# Nanobody mutants against Coccomyxa Enhancer of rudimentary homolog

Target, Enhancer of rudimentary homolog from Coccomyxa: MEKSHTIVLIQRTQAKNSRTFLDYESLSGAVDGICALFERDLKEKYPHQRELTYDVQQLFTWLDRLHDLSALVFDARLTAYLPFNKAWVKEKMLKQLQRQAGVR

Starting nanobody, numbered sequentially: QVQLQESGGGLVEAGGSLRLSCLGSGLFLFRPRYGWFRQAPGKEREFVASIFLVLNVTNYADSVKGRFTISRDNAKNTVYLQMSSLKPEDTAVYYCAGRRFRRPAVWGQGTQVTVSS

This is the structural model for those sequences.
């Protein structure tokens, strides 16, 4: 699953034309990609700040304000994509951030 | 350009305390990890402490646990290393490092800490 092709389905607002998808070569790449979307939004909101950081609660609050978020993760044994909801994605994001925190 | 500047080093007696500062300039965005490393003459550089700001998680080398504390003042863009119960073995040049996700670490020039008996 960690190296599985992953498709992230996003609807930013209630408008149907805000639907899009992003694909990644791995689950960890998808998690990093979702963080990067939040980071881009922060940079657009605060374009002149020299230090711009966030905590995990800010990230999860941002995710919860998205109209919809889900993931499709390829399973080689099934030769099919398995669907996962926002709660599952948040759990994987937290675990990945915790691994990053342990690197010296 | 991202730059780090250490300060606060000096001579201190064993059992004493010292506070190192690391001032950042430029952009440390989003998921930075800051750390302190040290190098004594003739030895390899060794890890001392780190902080990962997204989760506010700290890590310490076993040799300094309970004596040193890393912290961050976001308003001042400064990382601190509070050193207590100093020993002659803590004598070294202390380096601050900052790392952004998937980028090489940026290092300061170092500050000398000398602990006398």
């Amino acid at each position: 699953m960690e190296k599985s092709h992953t498709i992230v389905l996003i609807q930013r607002t209630q408008a149907k034309n805000s639907r899009t998808f992003l694909d990644y070569e791995s689950l960890s790449g998808a998690v990093d990609g979702i963080c990067a979307l939040f980071e881009r939004d922060l940079k657009e909101k605060y374009p002149h700040q020299r230090e711009l950081t966030y905590d995990v609660q800010q990230l999860f609050t941002w995710l919860d304000r998205l109209h919809d978020l889900s993931a499709l993760v390829f399973d080689a044994r099934l030769t099919a994509y398995l669907p996962f909801n926002k709660a599952w994605v948040k759990e994987k994001m937290l675990k990945q951030l915790q691994r990053q925190a342990g690197v010296r | 350009q991202v730059q780090l500047q250490e300060s606060g080093g000096g001579l201190v007696e064993a059992g004493g305390s010292l506070r190192l500062s690391c001032l950042g300039s430029g952009l440390f965005l989003f998921r930075p990890r800051y750390g302190w490393f040290r190098q004594a003459p003739g030895k390899e550089r060794e890890f001392v402490a780190s902080i990962f700001l997204v989760l506010n998680v700290t890590n310490y080398a076993d040799s300094v646990k309970g004596r040193f504390t890393i912290s961050r003042d976001n308003a001042k863009n400064t990382v601190y290393l509070q050193m207590s119960s100093l020993k002659p073995e803590d004598t070294a040049v202390y380096y601050c490092a900052g790392r952004r996700f998937r980028r090489p670490a940026v290092w300061g020039q170092g500050t000398q800490v000398t602990v006398s008996s």

All structures and binding effects reported here were predicted by computation, not measured.

## 1. Mutant F30I, L53P, V54W

With F30I, L53P and V54W, predicted binding suffered greatly. In the starting design, binder Phe30 (CDR1) lay against target Glu39, Leu42, Leu52 and Tyr54, while binder Val54 (CDR2) paired backbones with target Val56. Binder Leu53 made little contact. The mutant had no reliable pose, and no single mutation could be blamed.

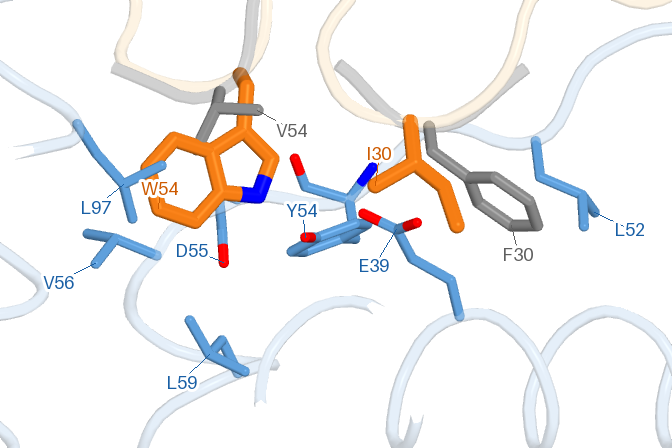
F30I and V54W near target Leu52, Tyr54 and Val56, with old side chains gray, new ones orange and target residues blue. These views use one predicted model apiece and draw its polar contacts as dashes; only those that persist from model to model count as bonds in the text.

## 2. Mutant F30H, F52E, R102A

F30H, F52E and R102A together gave a probable large impairment. Besides replacing binder Phe30, they put a charge where binder Phe52 had covered target Leu97, Gln100 and Ala101, and removed the salt bridge from binder Arg102 (CDR3) to target Asp32. Any of these could explain why no dependable complex emerged.

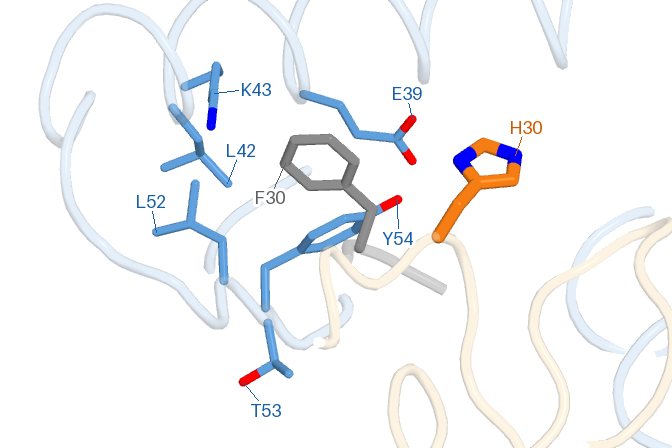
F30H near target Glu39, Leu42, Leu52 and Tyr54.

## 3. Mutant F30D

F30D was expected to weaken binding severely. The mutant could not be placed with confidence. Aspartate would bring a negative charge among target Leu42, Leu52 and Tyr54 and next to target Glu39, likely combining costly burial with repulsion.

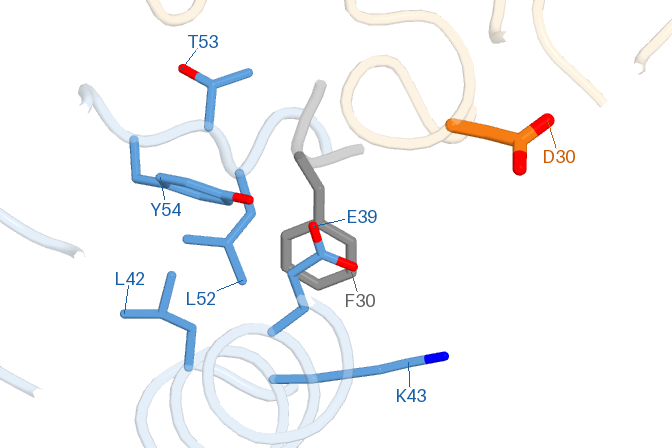
F30D overlaid on the earlier pose, near target Glu39, Leu42, Leu52 and Tyr54.

## 4. Mutant L55E

Per the model, L55E probably lowered affinity sharply. Binder Leu55 (CDR2) had rested on target Val56, Leu97 and Gln98, and the mutant's pose was uncertain. This largely nonpolar patch presumably could not compensate a carboxylate for lost water. The starting design remained the current lead.

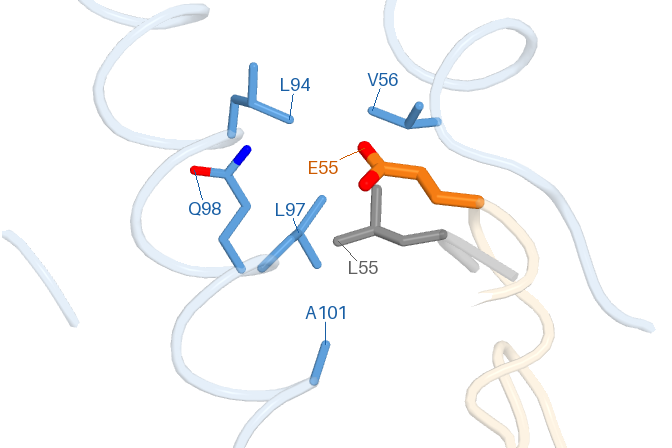
L55E overlaid on the earlier pose, near target Val56, Leu97 and Gln98.

## 5. Mutant P32R

With P32R, predicted binding improved, and the mutant became the current lead. Binder Pro32 (CDR1) had touched target Thr53, whereas arginine formed a salt bridge with target Glu39 and a hydrogen bond to target Gln100. Its length and charge apparently suited this pair.

Nearby, binder Arg31 exchanged its salt bridges with target Asp32 and Glu39 for one with target Glu51. Binder Phe28 gained a backbone hydrogen bond with target Arg50.

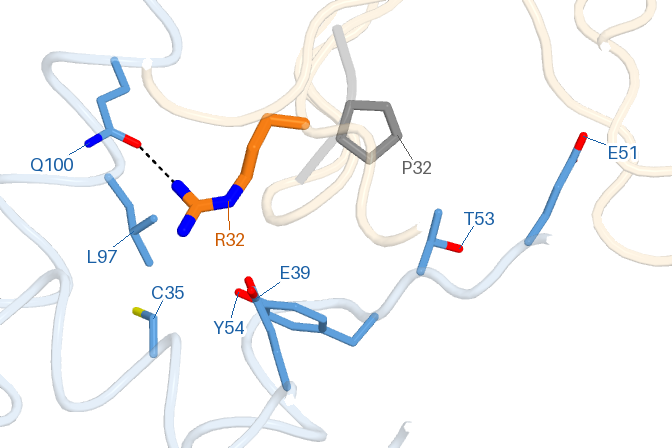
P32R near target Glu39, Thr53 and Gln100.

## 6. Mutant R99K

R99K had probably no real effect on binding. Neither arginine nor lysine at this CDR3 position held a lasting contact with the target, and the charge was conserved. The mutation was not carried forward.

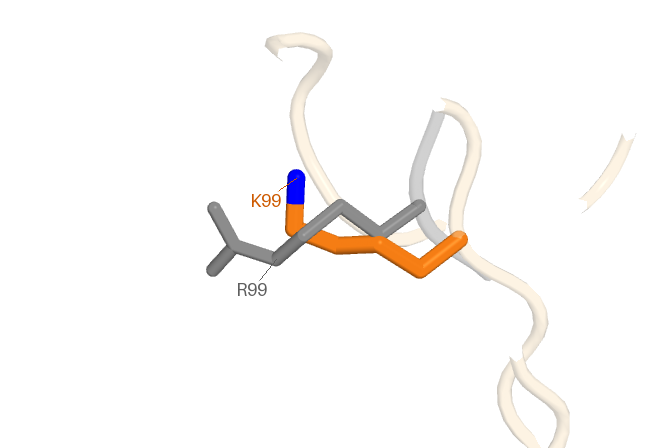
R99K, with no target residue close enough to be drawn.

## 7. Mutant L29P, R33K, F52V

L29P, R33K and F52V were expected to weaken binding greatly. Binder Leu29 had contacted target Lys43 and the Arg50–Leu52 loop, binder Arg33 had bonded to the backbone of target Gln100 and Val103, and binder Phe52 had covered target Leu97. No credible pose remained. Proline's rigidity or the two smaller side chains may have been responsible.

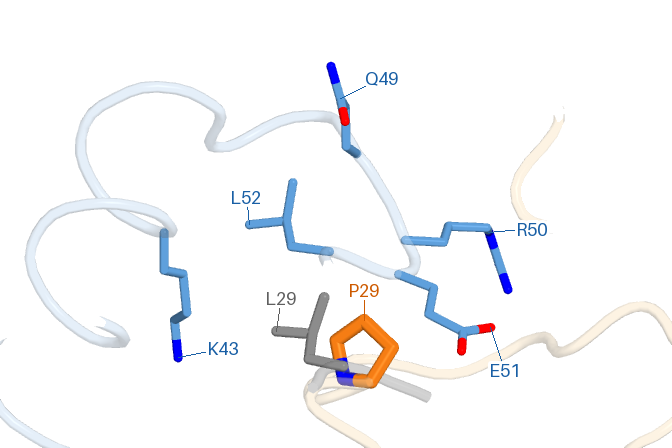
L29P near target Lys43, Arg50, Glu51 and Leu52.

## 8. Mutant R31S

Per the model, R31S probably raised affinity, making this mutant the current lead. Binder Arg31 gave up its salt bridge with target Glu51, and serine only grazed target Leu52 and Thr53. Framework Arg72 of the binder then left target Thr53 to pair with Glu51. The smaller residue may have relieved competition between the arginines for that carboxylate.

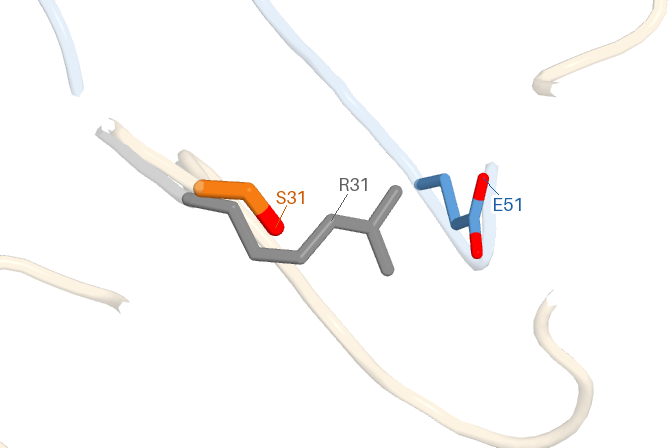
R31S near target Glu51.

## 9. Mutant F30V

With F30V, predicted binding suffered, and the current lead was retained. Valine kept the contacts of binder Phe30 with target Glu39, Lys43, Leu52 and Tyr54, but did not reach target Leu42. The backbone pairing with target Leu52 moved from binder position 30 to positions 29 and 31, while binder Leu29 lost packing on target Lys43 and Leu52. The new bonds apparently did not repay the looser packing.

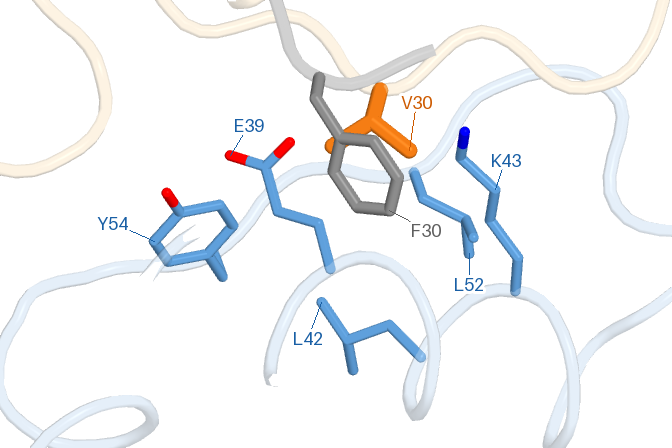
F30V near target Glu39, Leu42, Lys43, Leu52 and Tyr54.

## 10. Mutant S31N, R33K, F52L

S31N, R33K and F52L together gave a probable large impairment. Binder Asn31 was as marginal as serine. Binder Lys33 still bonded to the backbone of target Gln100 and Val103, but lost arginine's contacts with target Ala101 and Arg104. Binder Leu52 fell short of target Leu97. Reduced coverage of the target's C-terminal region was a plausible cause, though no mutation was isolated.

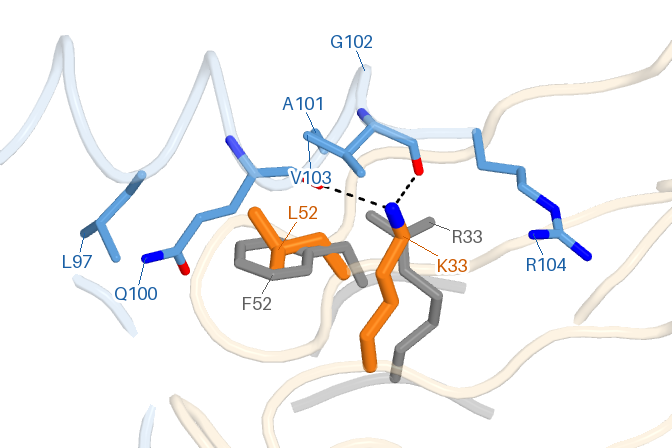
R33K and F52L near target Leu97, Gln100, Ala101, Val103 and Arg104.

## 11. Mutant F28T

F28T was expected to weaken binding and was not kept. Binder Phe28 (CDR1) had made a backbone hydrogen bond with target Arg50, whereas threonine bonded to target Glu51. Binder Arg72 lost its salt bridge to Glu51, and binder Leu27 came away from target Arg50. The new bond seemed a poor exchange.

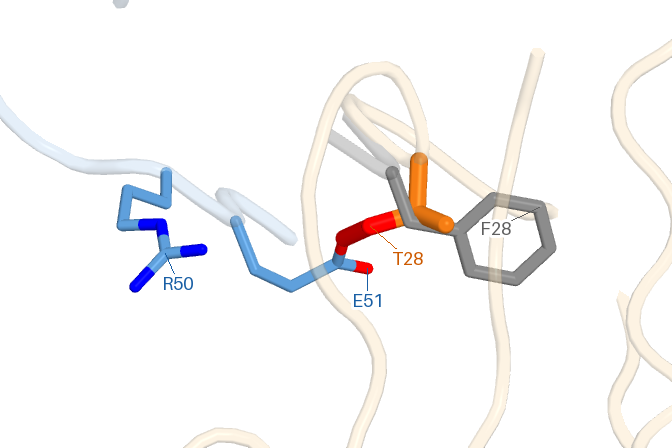
F28T near target Arg50 and Glu51.

## 12. Mutant L29G, F30V, V57I

Per the model, L29G, F30V and V57I probably raised affinity, and all three entered the current lead. Binder Gly29 replaced leucine's packing with backbone hydrogen bonds to target Arg50 and Leu52. Binder Ser31 also paired with that leucine's backbone, and binder Phe28 settled against target Arg50. Binder Val30 again missed target Leu42, while binder Ile57 (CDR2) touched target Ala101 as valine had.

Because F30V alone had been unfavorable, the gain depended on one or both accompanying mutations. Glycine may have let CDR1 follow the target loop more closely.

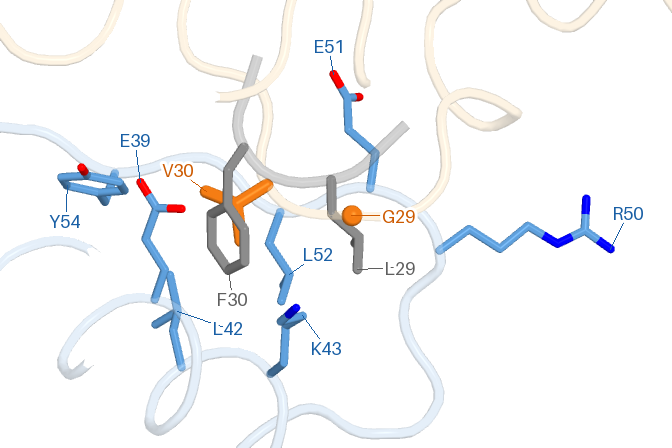
L29G and F30V near target Glu39, Arg50, Leu52 and Tyr54.

## 13. Mutant G29A

With G29A, predicted binding suffered greatly, so glycine stayed. Binder Ala29 kept the backbone bond with target Leu52 but lost that with target Arg50, despite binder Arg32 gaining a bond to target Tyr54. Leucine had been tolerated here earlier, so the loop arrangement in the current lead may specifically have needed glycine's flexibility or small size.

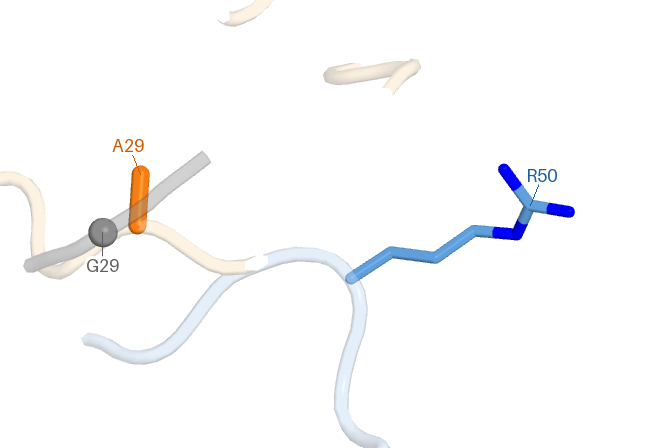
G29A near target Arg50.

## 14. Mutant Y34I

Y34I gave a probable large impairment and was discarded. Binder Tyr34 (CDR1) had hydrogen-bonded to target Glu51, which the shorter, nonpolar isoleucine could not do. Binder Arg72 also lost its salt bridge to Glu51, and binder Arg32 its bond to target Gln100. Tyrosine may therefore have helped organize the surrounding polar contacts.

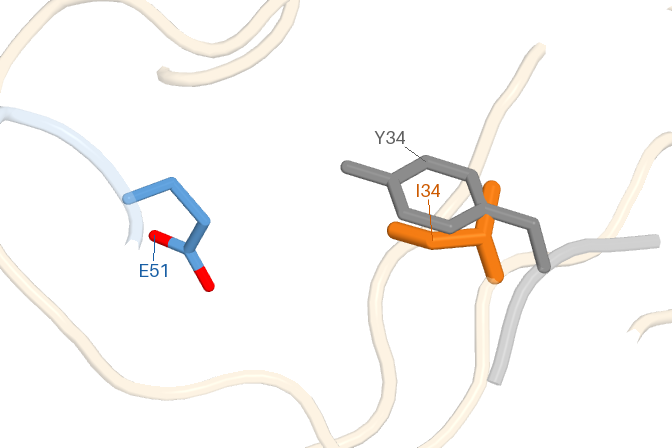
Y34I near target Glu51.

## 15. Mutant V30Y, R32Y, V54L

V30Y, R32Y and V54L were expected to weaken binding severely. Binder Tyr30 bonded to the backbone of target Glu39 but lost valine's contacts with target Lys43 and Tyr54. Binder Tyr32 replaced neither of arginine's links to target Glu39 and Gln100. Binder Leu54 kept its backbone pairing with target Val56 but no longer packed against it. The bridge from binder Arg102 to target Asp32 also disappeared, and these losses could not be weighed separately.

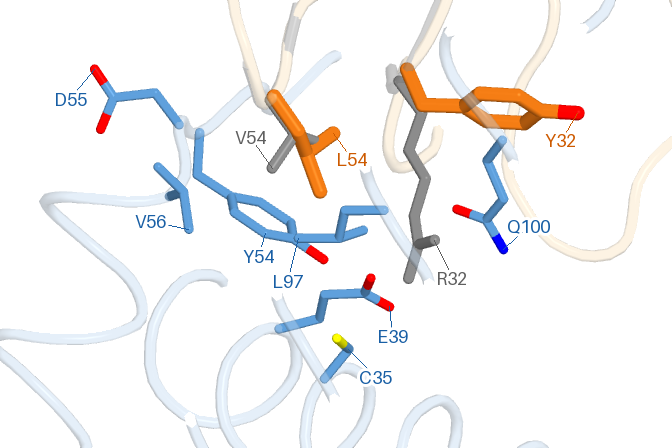
R32Y and V54L near target Glu39, Val56, Leu97 and Gln100.

## 16. Mutant V30W

Per the model, V30W probably lowered affinity sharply. Binder Val30 had fitted among target Glu39, Lys43, Leu52 and Tyr54, but tryptophan yielded no trustworthy pose. Phenylalanine had fitted earlier, so the indole may have been too large, at least with Gly29 beside it in the binder.

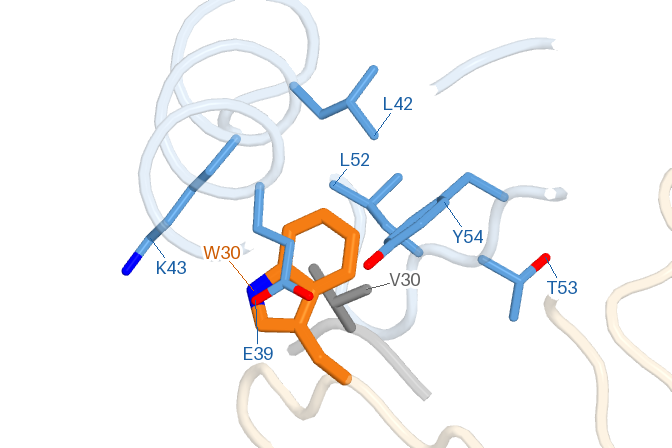
V30W near target Glu39, Lys43, Leu52 and Tyr54.

## 17. Mutant L27S, R32H, R102L

With L27S, R32H and R102L, predicted binding suffered, and the current lead stood. Binder position 27 remained peripheral. Binder His32 hydrogen-bonded to target Glu39 and Tyr54 in place of arginine's salt bridge and its bond to target Gln100. Binder Leu102 merely touched target Asp32. The loss of both charge pairs was a likely, though unseparated, cause.

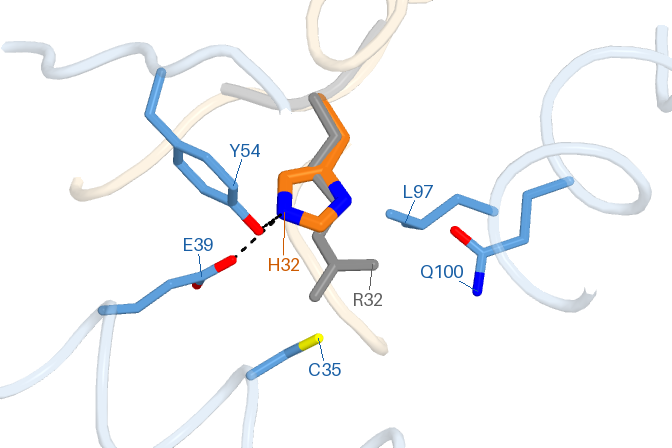
R32H near target Glu39, Tyr54 and Gln100.

## Final design and target preferences

The best design was mutant 12, which carried L29G, F30V, R31S, P32R and V57I and was predicted to bind far better than the start.

Final nanobody: QVQLQESGGGLVEAGGSLRLSCLGSGLFGVSRRYGWFRQAPGKEREFVASIFLVLNITNYADSVKGRFTISRDNAKNTVYLQMSSLKPEDTAVYYCAGRRFRRPAVWGQGTQVTVSS

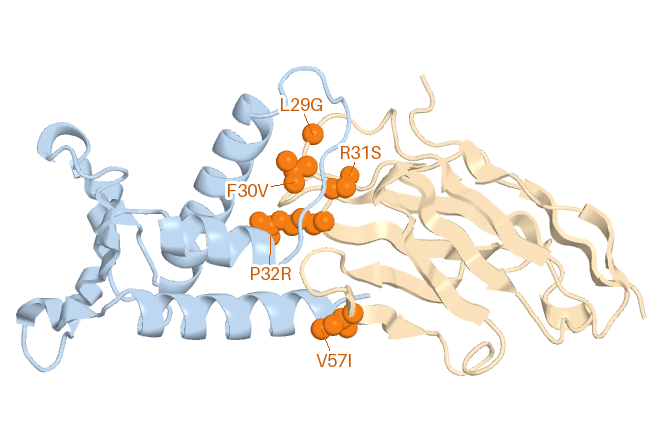
The final complex, with the target pale blue, the binder pale orange and side chains that differ from the start as orange spheres.

The predictions favored a CDR1 that paired backbones with the target's Arg50–Leu52 loop, using binder Gly29 and a small Ser31. Binder position 30 called for a nonpolar side chain: phenylalanine was preferred beside Leu29, while valine served in the design with Gly29.

Acidic target residues favored long polar or basic partners, with binder Arg32 at Glu39, binder Tyr34 and Arg72 at Glu51, and binder Arg102 at Asp32. Binder Arg33 engaged the backbone of target Gln100 and Val103. In CDR2, hydrophobic Phe52, Val54, Leu55 and Ile57 covered target Val56, Leu97 and Ala101, although only Leu55 was tested alone.

The predictions disfavored acidic residues at binder positions 30 and 55 and threonine at 28. In the final background, they also disfavored alanine at 29, tryptophan at 30 and isoleucine at 34.